The binder covered a surface of phosphohistidine phosphatase from Actinomycetota that comprised an aromatic patch at the start of a helix, the long loop following that helix, and a neighbouring group of basic residues. The starting design was a 65-residue minibinder that met this surface mainly through its three strands and a loop. All structures and outcomes below were computed, and none was confirmed by experiment.

Target sequence: MDSRYAWCSTLLVIRQTKAMRFLTIVRHCEAEPGTDDFVRTLTDRGRRQAEEIRTRVLDSERLAKYGPVTALVSSSARTRETYALGFAGTAFVHALETSELIYNGHREVTPYEVLEQLAAIDPVRESLLVIGHFPWIWQLVSELTEEIPEPLVSDYPVGTAVVLAIPEDEQVGLRHYEVAAVYIPTI

Starting binder sequence: MTLEEALRLAERENDGALMPVPSVEEFERLNREFERSPYRERFRLKLVRRPGPDAPKYTIIIEKR

Here is the predicted structure of the unmutated complex.
């Protein structure tokens, strides 16, 4: 494994590969209709979608390898419930921040405001999770990628997770990032 | 998908929808239809332009007001 260092143990020869961290971008799972938007909860199907997310969060070949993360979650009921069922209590998440500023029920939220909130909670060199709302969640992926991932060209299904690979040593949002994975609920 | 189909989807989900379109001209045509519809009171349309390998790609975002 370390044969390239065998001849000089005191000279650090660093490969020109940046260490990577990840940003996982999740749209809340299916929610009940209702006139009081902030308190709309998940449907039974939405809760099953969140359970499916949880199986991926626990799977070392799926989402688990993209953590641990600090999570930024919109303060609405449906985003918090998605977090609670899909992520809470797992090794994938080591810190949680809730935010009213990324809830778009009474105002337009821009992807730039979301990036500001991510930057505010971001301990450099750690991975991130954001759980939020259409359309800003799609706009965020669109701003951060050279090309929208094929499955998302015309949709961002509820419960979908997009994982972006970000250089570990820079603030999120400074460039276009490579898509490491896209997970769409099967139900 | 047609604009009418996308608007019905956005209305059913009480959230929004995406609709790819081939050009700014097609967006402008569809937006004129939209502005004459009852949907304009509940939604707005935004056009997003992205680079593509051969030509720009356009997507309409249908957003809840």

## Variant 1

Changing binder Asp15 to Glu and Arg50 to Lys was predicted to make a tighter binder than the starting design. In the binder's loop, Asp15 had formed a salt bridge with target Arg27. The longer Glu15 kept it, reached target Arg40 and Arg78 as well, and hydrogen-bonded to His28. On the second strand, Arg50 had rested against target Ile148, whereas Lys50 lay against Glu147 and hydrogen-bonded to the backbone of Ser142, Thr145 and Glu146. A compact ammonium group may suit the carbonyls exposed where a helix ends, although this variant alone could not apportion the gain. Both changes were carried forward as the running best.

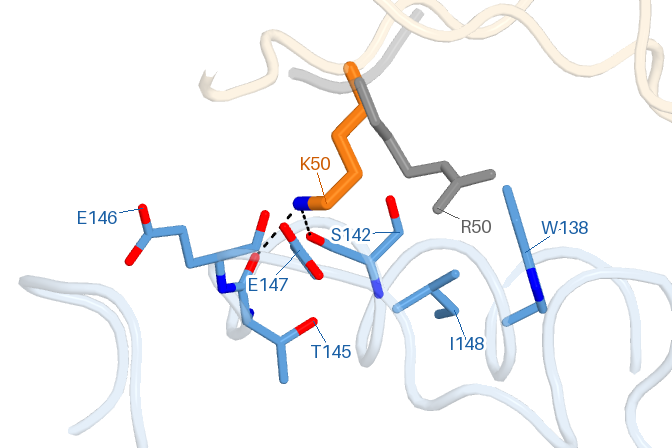
Binder Arg50 to Lys, with the old side chain in gray, the new one in orange, and target residues including Ser142, Thr145, Glu146, Glu147 and Ile148 in blue. Throughout, dashed lines are the polar contacts of just the one model drawn; only those that persist from model to model count as bonds in the text.

## Variant 2

With the reversion of binder Glu15 to Asp, the modelled association with the target seemed to hold. The shorter acid retained only the salt bridge to target Arg27, so the links to Arg40, Arg78 and His28 apparently added little. Because this variant differed from the start only by Lys50, it pointed to that lysine as the main source of the earlier gain. The running best kept Glu15.

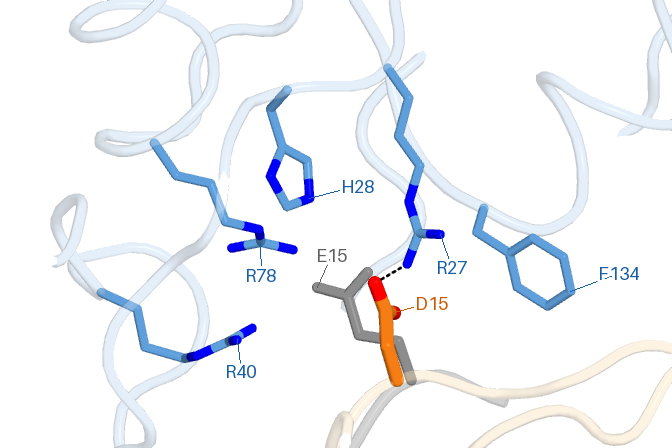
Binder Glu15 to Asp beside target Arg27, His28, Arg40 and Arg78.

## Variant 3

When Glu15 to Lys and Pro20 to Ser were applied to the binder, predicted binding went down sharply. Lys15 made none of the glutamate's contacts with target Arg27, His28, Arg40 and Arg78, and on the first strand Ser20 lost the proline's glancing contact with target Val153 and Ser154. A positive charge facing a group of arginines was the likelier cause, but the two changes were not tested separately. Neither was kept.

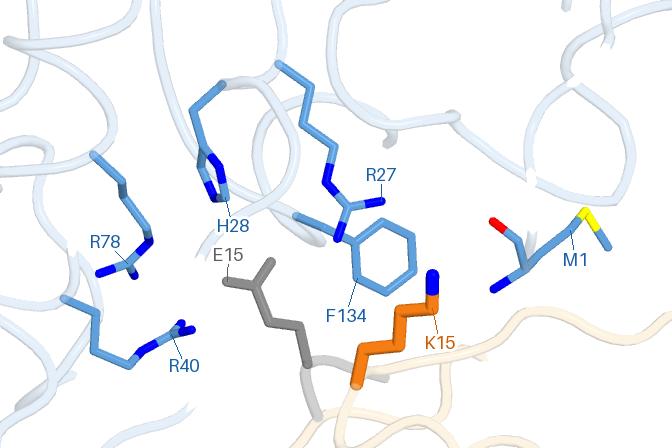
Binder Glu15 to Lys, shown with target Arg27, His28, Arg40 and Arg78.

## Variant 4

With Leu18 to Phe in place, the binder was expected to bind the target far worse than the running best. From the first strand, Leu18 had nestled among target Phe134, Trp138, Ser154 and Asp155. Phe18 kept these neighbours and added Val153 and Tyr156, but binder Lys50 lost contact with target Glu147, and binder Ile61 with target Gln139. The rigid ring may have been too bulky for the site, shifting the adjacent strands even as it touched more of the target. Leu18 was retained.

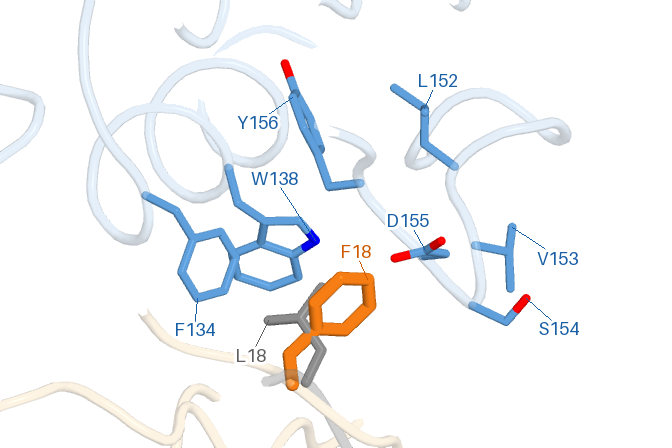
Binder Leu18 to Phe among target Phe134, Trp138, Val153, Ser154, Asp155 and Tyr156.

## Variant 5

In the variant combining binder Arg8 to Glu, Leu9 to Lys and Asn14 to Glu, computed recognition of the target was better. On the first helix, Leu9 had made no lasting contact, whereas Lys9 formed a salt bridge with target Asp155. In the loop, Asn14 had grazed target Arg40, and Glu14 lay against Pro33 instead. Position 8 stayed out of the interface, while binder Lys64 gained a salt bridge with target Asp37. The charge pair at Lys9 offered a natural explanation, though it was not isolated. All three changes entered the running best.

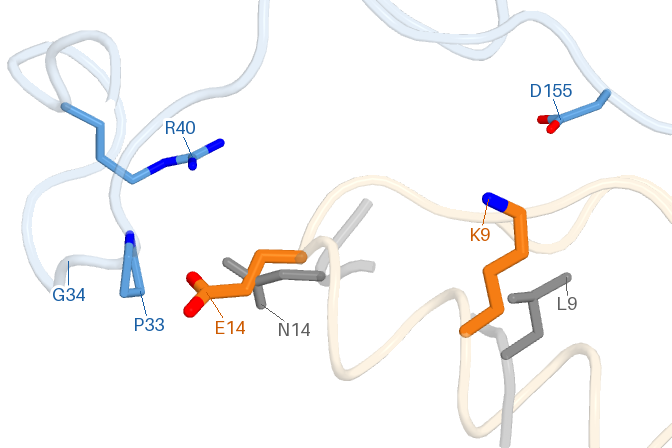
Binder Asn14 to Glu and Leu9 to Lys, with target Pro33, Gly34, Arg40 and Asp155.

## Variant 6

Changing binder Lys9 to Leu, Leu18 to Pro and Lys50 to Arg was predicted to make a far looser binder than the running best. The variant could not be placed reliably on the target, so its contacts were unknown. It lacked the lysine that paired with target Asp155, the leucine seated on Phe134 and Trp138, and the lysine that bonded to the backbone of Ser142 and Thr145. Proline also has no amide hydrogen and tends to disrupt strands. Any of these effects could have contributed, and all three changes were discarded.

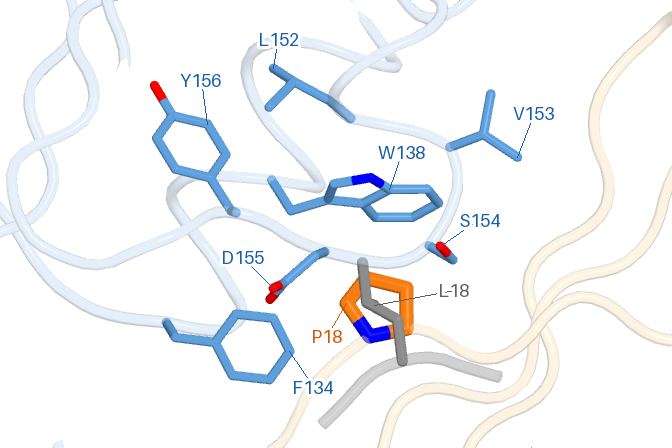
Binder Leu18 to Pro, laid onto the earlier design's pose, near target Phe134, Trp138, Ser154 and Asp155.

## Variant 7

With binder Glu14 to Met, Phe34 to His and Glu63 to Ala, the modelled association appeared about the same. Met14 lay against target Arg40 as well as Pro33, and position 34, on the second helix, had no lasting contact in either form. On the third strand, Ala63 removed a negative charge near target Glu108 but gave up most of the contact with Pro135. Elsewhere, binder Glu13 and Arg44 gained salt bridges to target Arg27 and Glu108, respectively, while binder Glu15 lost its bridge to Arg40. These shifts may have cancelled, or each may have been minor. The running best was unchanged.

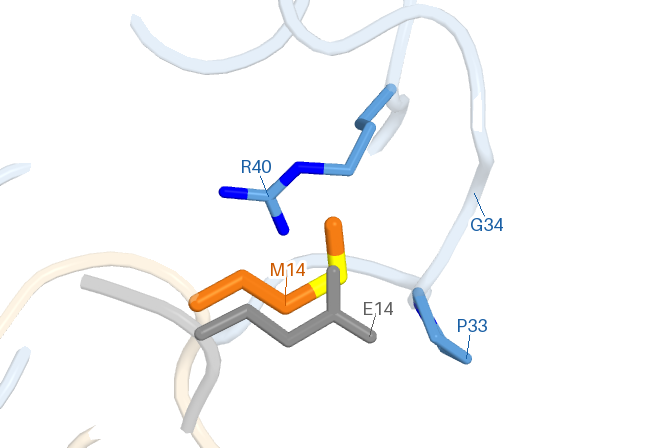
Binder Glu14 to Met beside target Pro33, Gly34 and Arg40.

## Variant 8

When Leu18 to Glu alone was applied to the binder, predicted binding fell steeply. No dependable arrangement of the complex emerged, so the reason could only be inferred from the leucine's surroundings. A carboxylate there would have had to shed water against target Phe134 and Trp138 while sitting near the like charge of Asp155. Together with the phenylalanine result, this suggested a site sensitive to both polarity and size. The change was rejected.

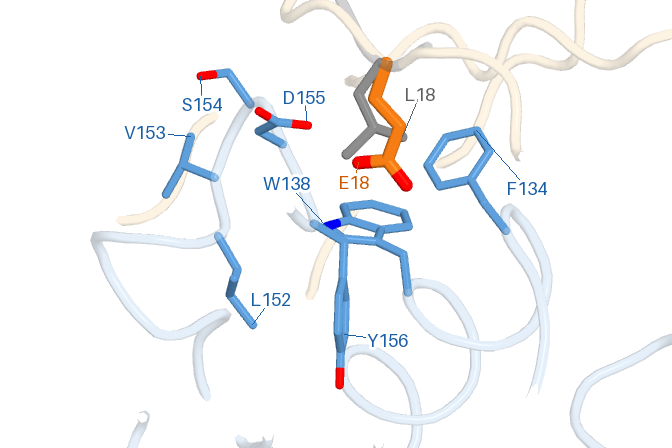
Binder Leu18 to Glu, superimposed on the earlier design's pose, with target Phe134, Trp138, Ser154 and Asp155.

## Variant 9

With Ile61 to Val in place, the binder was expected to bind the target worse. On the third strand, Ile61 had spanned Pro135, Trp138 and Gln139 of the target helix. Valine, one carbon smaller, still met Pro135 and Trp138 but no longer reached Gln139, and the salt bridge from binder Lys64 to target Asp37 also disappeared. Less complete coverage of the helix was a plausible cause, and Ile61 stayed.

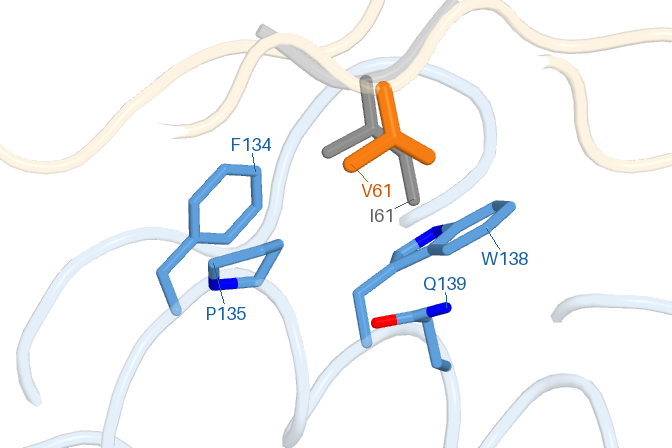
Binder Ile61 to Val, shown with target Phe134, Pro135, Trp138 and Gln139.

## Variant 10

In the variant carrying binder Ala17 to Pro and Leu18 to Val, computed recognition was far poorer. Pro17 only brushed target Phe134, as the alanine had, along with Ser154 and Asp155. Val18 still met target Phe134, Trp138 and Ser154, and gained a main-chain hydrogen bond to Ser154, but lost Asp155. Binder Glu15 also parted from target His28 and Arg78, and binder Pro20 from Ser154. The shorter valine may have underfilled the site, or the proline may have distorted the first strand and the preceding loop. Neither change was adopted.

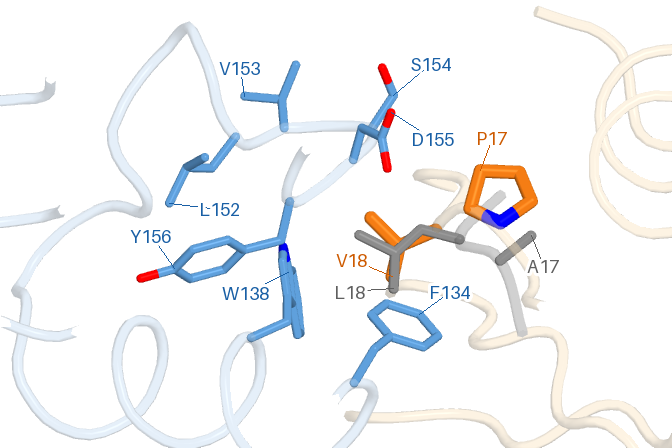
Binder Leu18 to Val and Ala17 to Pro near target Phe134, Trp138, Ser154 and Asp155.

## Variant 11

Changing binder Lys9 to Arg, Glu14 to Pro and Gly16 to Val was predicted to loosen binding greatly. Arg9 exchanged the salt bridge with target Asp155 for a hydrogen bond to the backbone of Ser154. Pro14 met target Val158 instead of Pro33, and Val16 pressed against target Asp155, whereas the glycine had skimmed Phe134. Binder Glu15 lost target His28, Arg40 and Arg78. Proline and valine both restrict the backbone, so they may have steered the loop away from the basic group, although no single change could be blamed. None was carried forward.

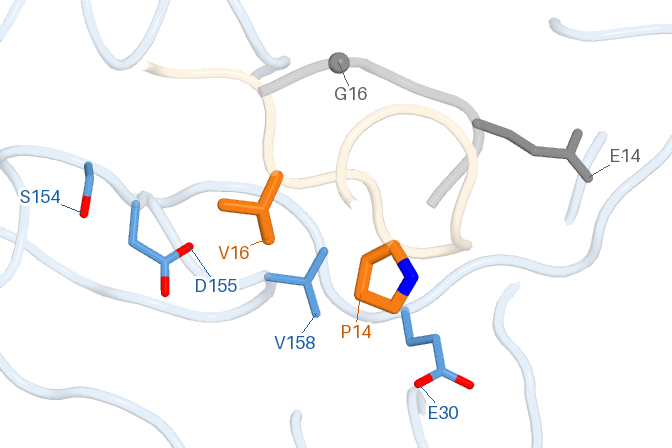
Binder Glu14 to Pro and Gly16 to Val, with the old binder laid onto the new pose, beside target Glu30, Ser154, Asp155 and Val158.

## Variant 12

With binder Ile61 to Leu and Lys64 to Gln, the modelled association seemed to deteriorate. Leu61 kept target Trp138 and Gln139 but lost Pro135, and the neutral Gln64, further along the third strand, gave up the salt bridge to target Asp37. Binder Glu13 gained a bridge to target Arg27 as binder Glu15 lost Arg40. Like valine, leucine covered only part of the isoleucine's footprint, suggesting that shape mattered here, though the change at position 64 may have contributed. The running best remained as it was.

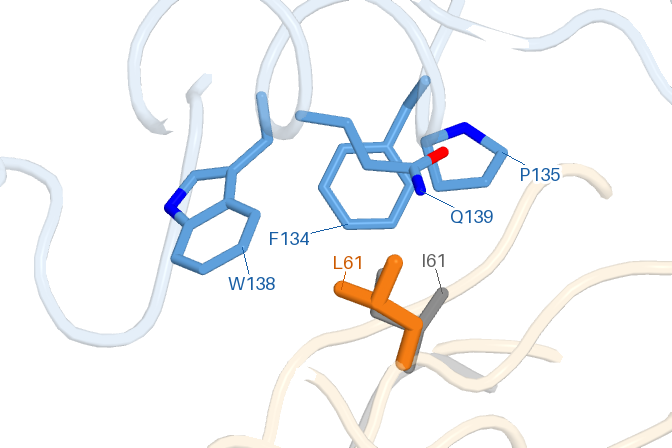
Binder Ile61 to Leu alongside target Phe134, Pro135, Trp138 and Gln139.

## Variant 13

When Glu14 to Ala was applied to the binder, predicted binding stayed essentially flat. Alanine lost the contact with target Pro33 and made no other. This agreed with the tolerance of methionine in variant 7, and implied that the gain in variant 5 had not depended on the glutamate side chain. Glu14 remained in the running best.

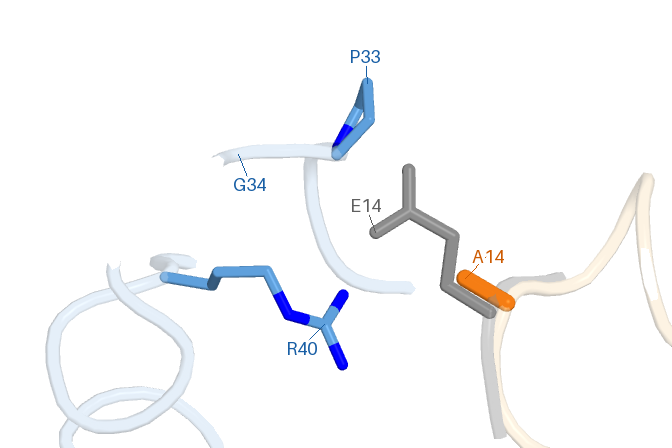
Binder Glu14 to Ala near target Pro33, Gly34 and Arg40.

## Variant 14

With Pro20 to Ile, Lys50 to Trp and Glu63 to Val in place, the binder was expected to bind far worse. Ile20 met target Val153 instead of Ser154, and Val63 kept target Pro135 while removing the like charge near Glu108. Trp50 still leaned on target Ile148 but lost Glu147 and the hydrogen bonds to the backbone of Ser142 and Thr145. Given variants 1 and 2, the loss of those bonds was the most plausible cause, although it was not isolated here. The changes were dropped.

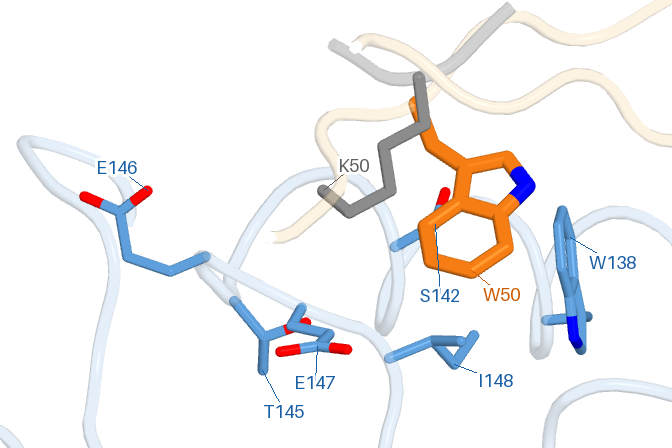
Binder Lys50 to Trp, shown with target Ser142, Thr145, Glu147 and Ile148.

## Variant 15

In the binder Glu13 to Asp variant, computed recognition of the target was better. At the end of the first helix, Glu13 had made only marginal contact with target Arg27, whereas Asp13 formed a salt bridge with it. Glu13 had reached Arg27 in variants 7 and 12, but in both cases binder Glu15 lost target Arg40. The shorter acid may therefore have engaged Arg27 without disturbing its neighbour. The gain came despite loss of the bridge between binder Lys64 and target Asp37, and the change was kept.

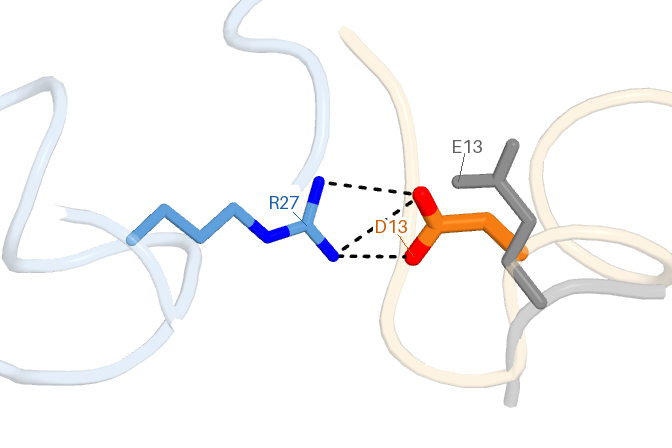
Binder Glu13 to Asp beside target Arg27.

## The final design

Variant 15 was the best design overall and was predicted to bind far better than the start. It carried Arg8 to Glu, Leu9 to Lys, Glu13 to Asp, Asn14 to Glu, Asp15 to Glu and Arg50 to Lys.

Final binder sequence: MTLEEALEKAERDEEGALMPVPSVEEFERLNREFERSPYRERFRLKLVRKPGPDAPKYTIIIEKR

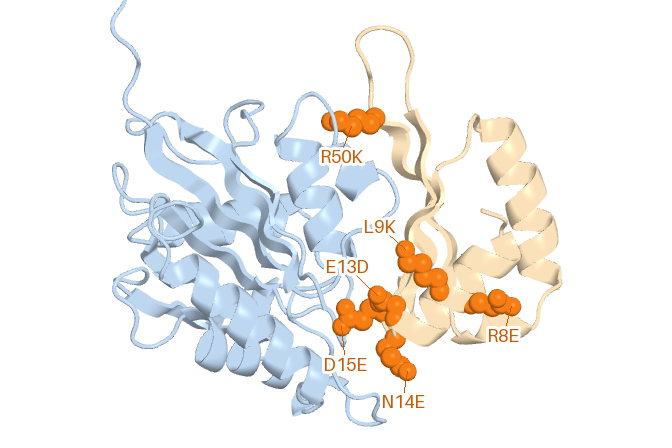
The whole final complex, with the target in pale blue, the binder in pale orange, and side chains that differ from the start as orange spheres.

## What the predictions favored

The predictions favored a closely fitted nonpolar centre, with binder Leu18 against target Phe134 and Trp138, and binder Ile61 across Phe134, Pro135, Trp138 and Gln139. Binder Val48 and Thr59 also met Trp138 but were never varied. Around this centre, they favored lysine at binder position 50 to bond with the target backbone at Ser142 and Thr145, aspartate at position 13 for target Arg27, and either acid at position 15 facing the same basic group. Lysine at position 9, opposite target Asp155, probably helped but was never tested alone. Position 14 accepted glutamate, methionine or alanine.

The predictions disfavored an aromatic or acidic side chain at binder position 18 and a smaller one at 61. On the less direct evidence of combined changes, they also argued against valine at 18, leucine at 61, a positive charge at 15, tryptophan at 50, and proline or other backbone-restricting residues where the binder's loop ran into its first strand.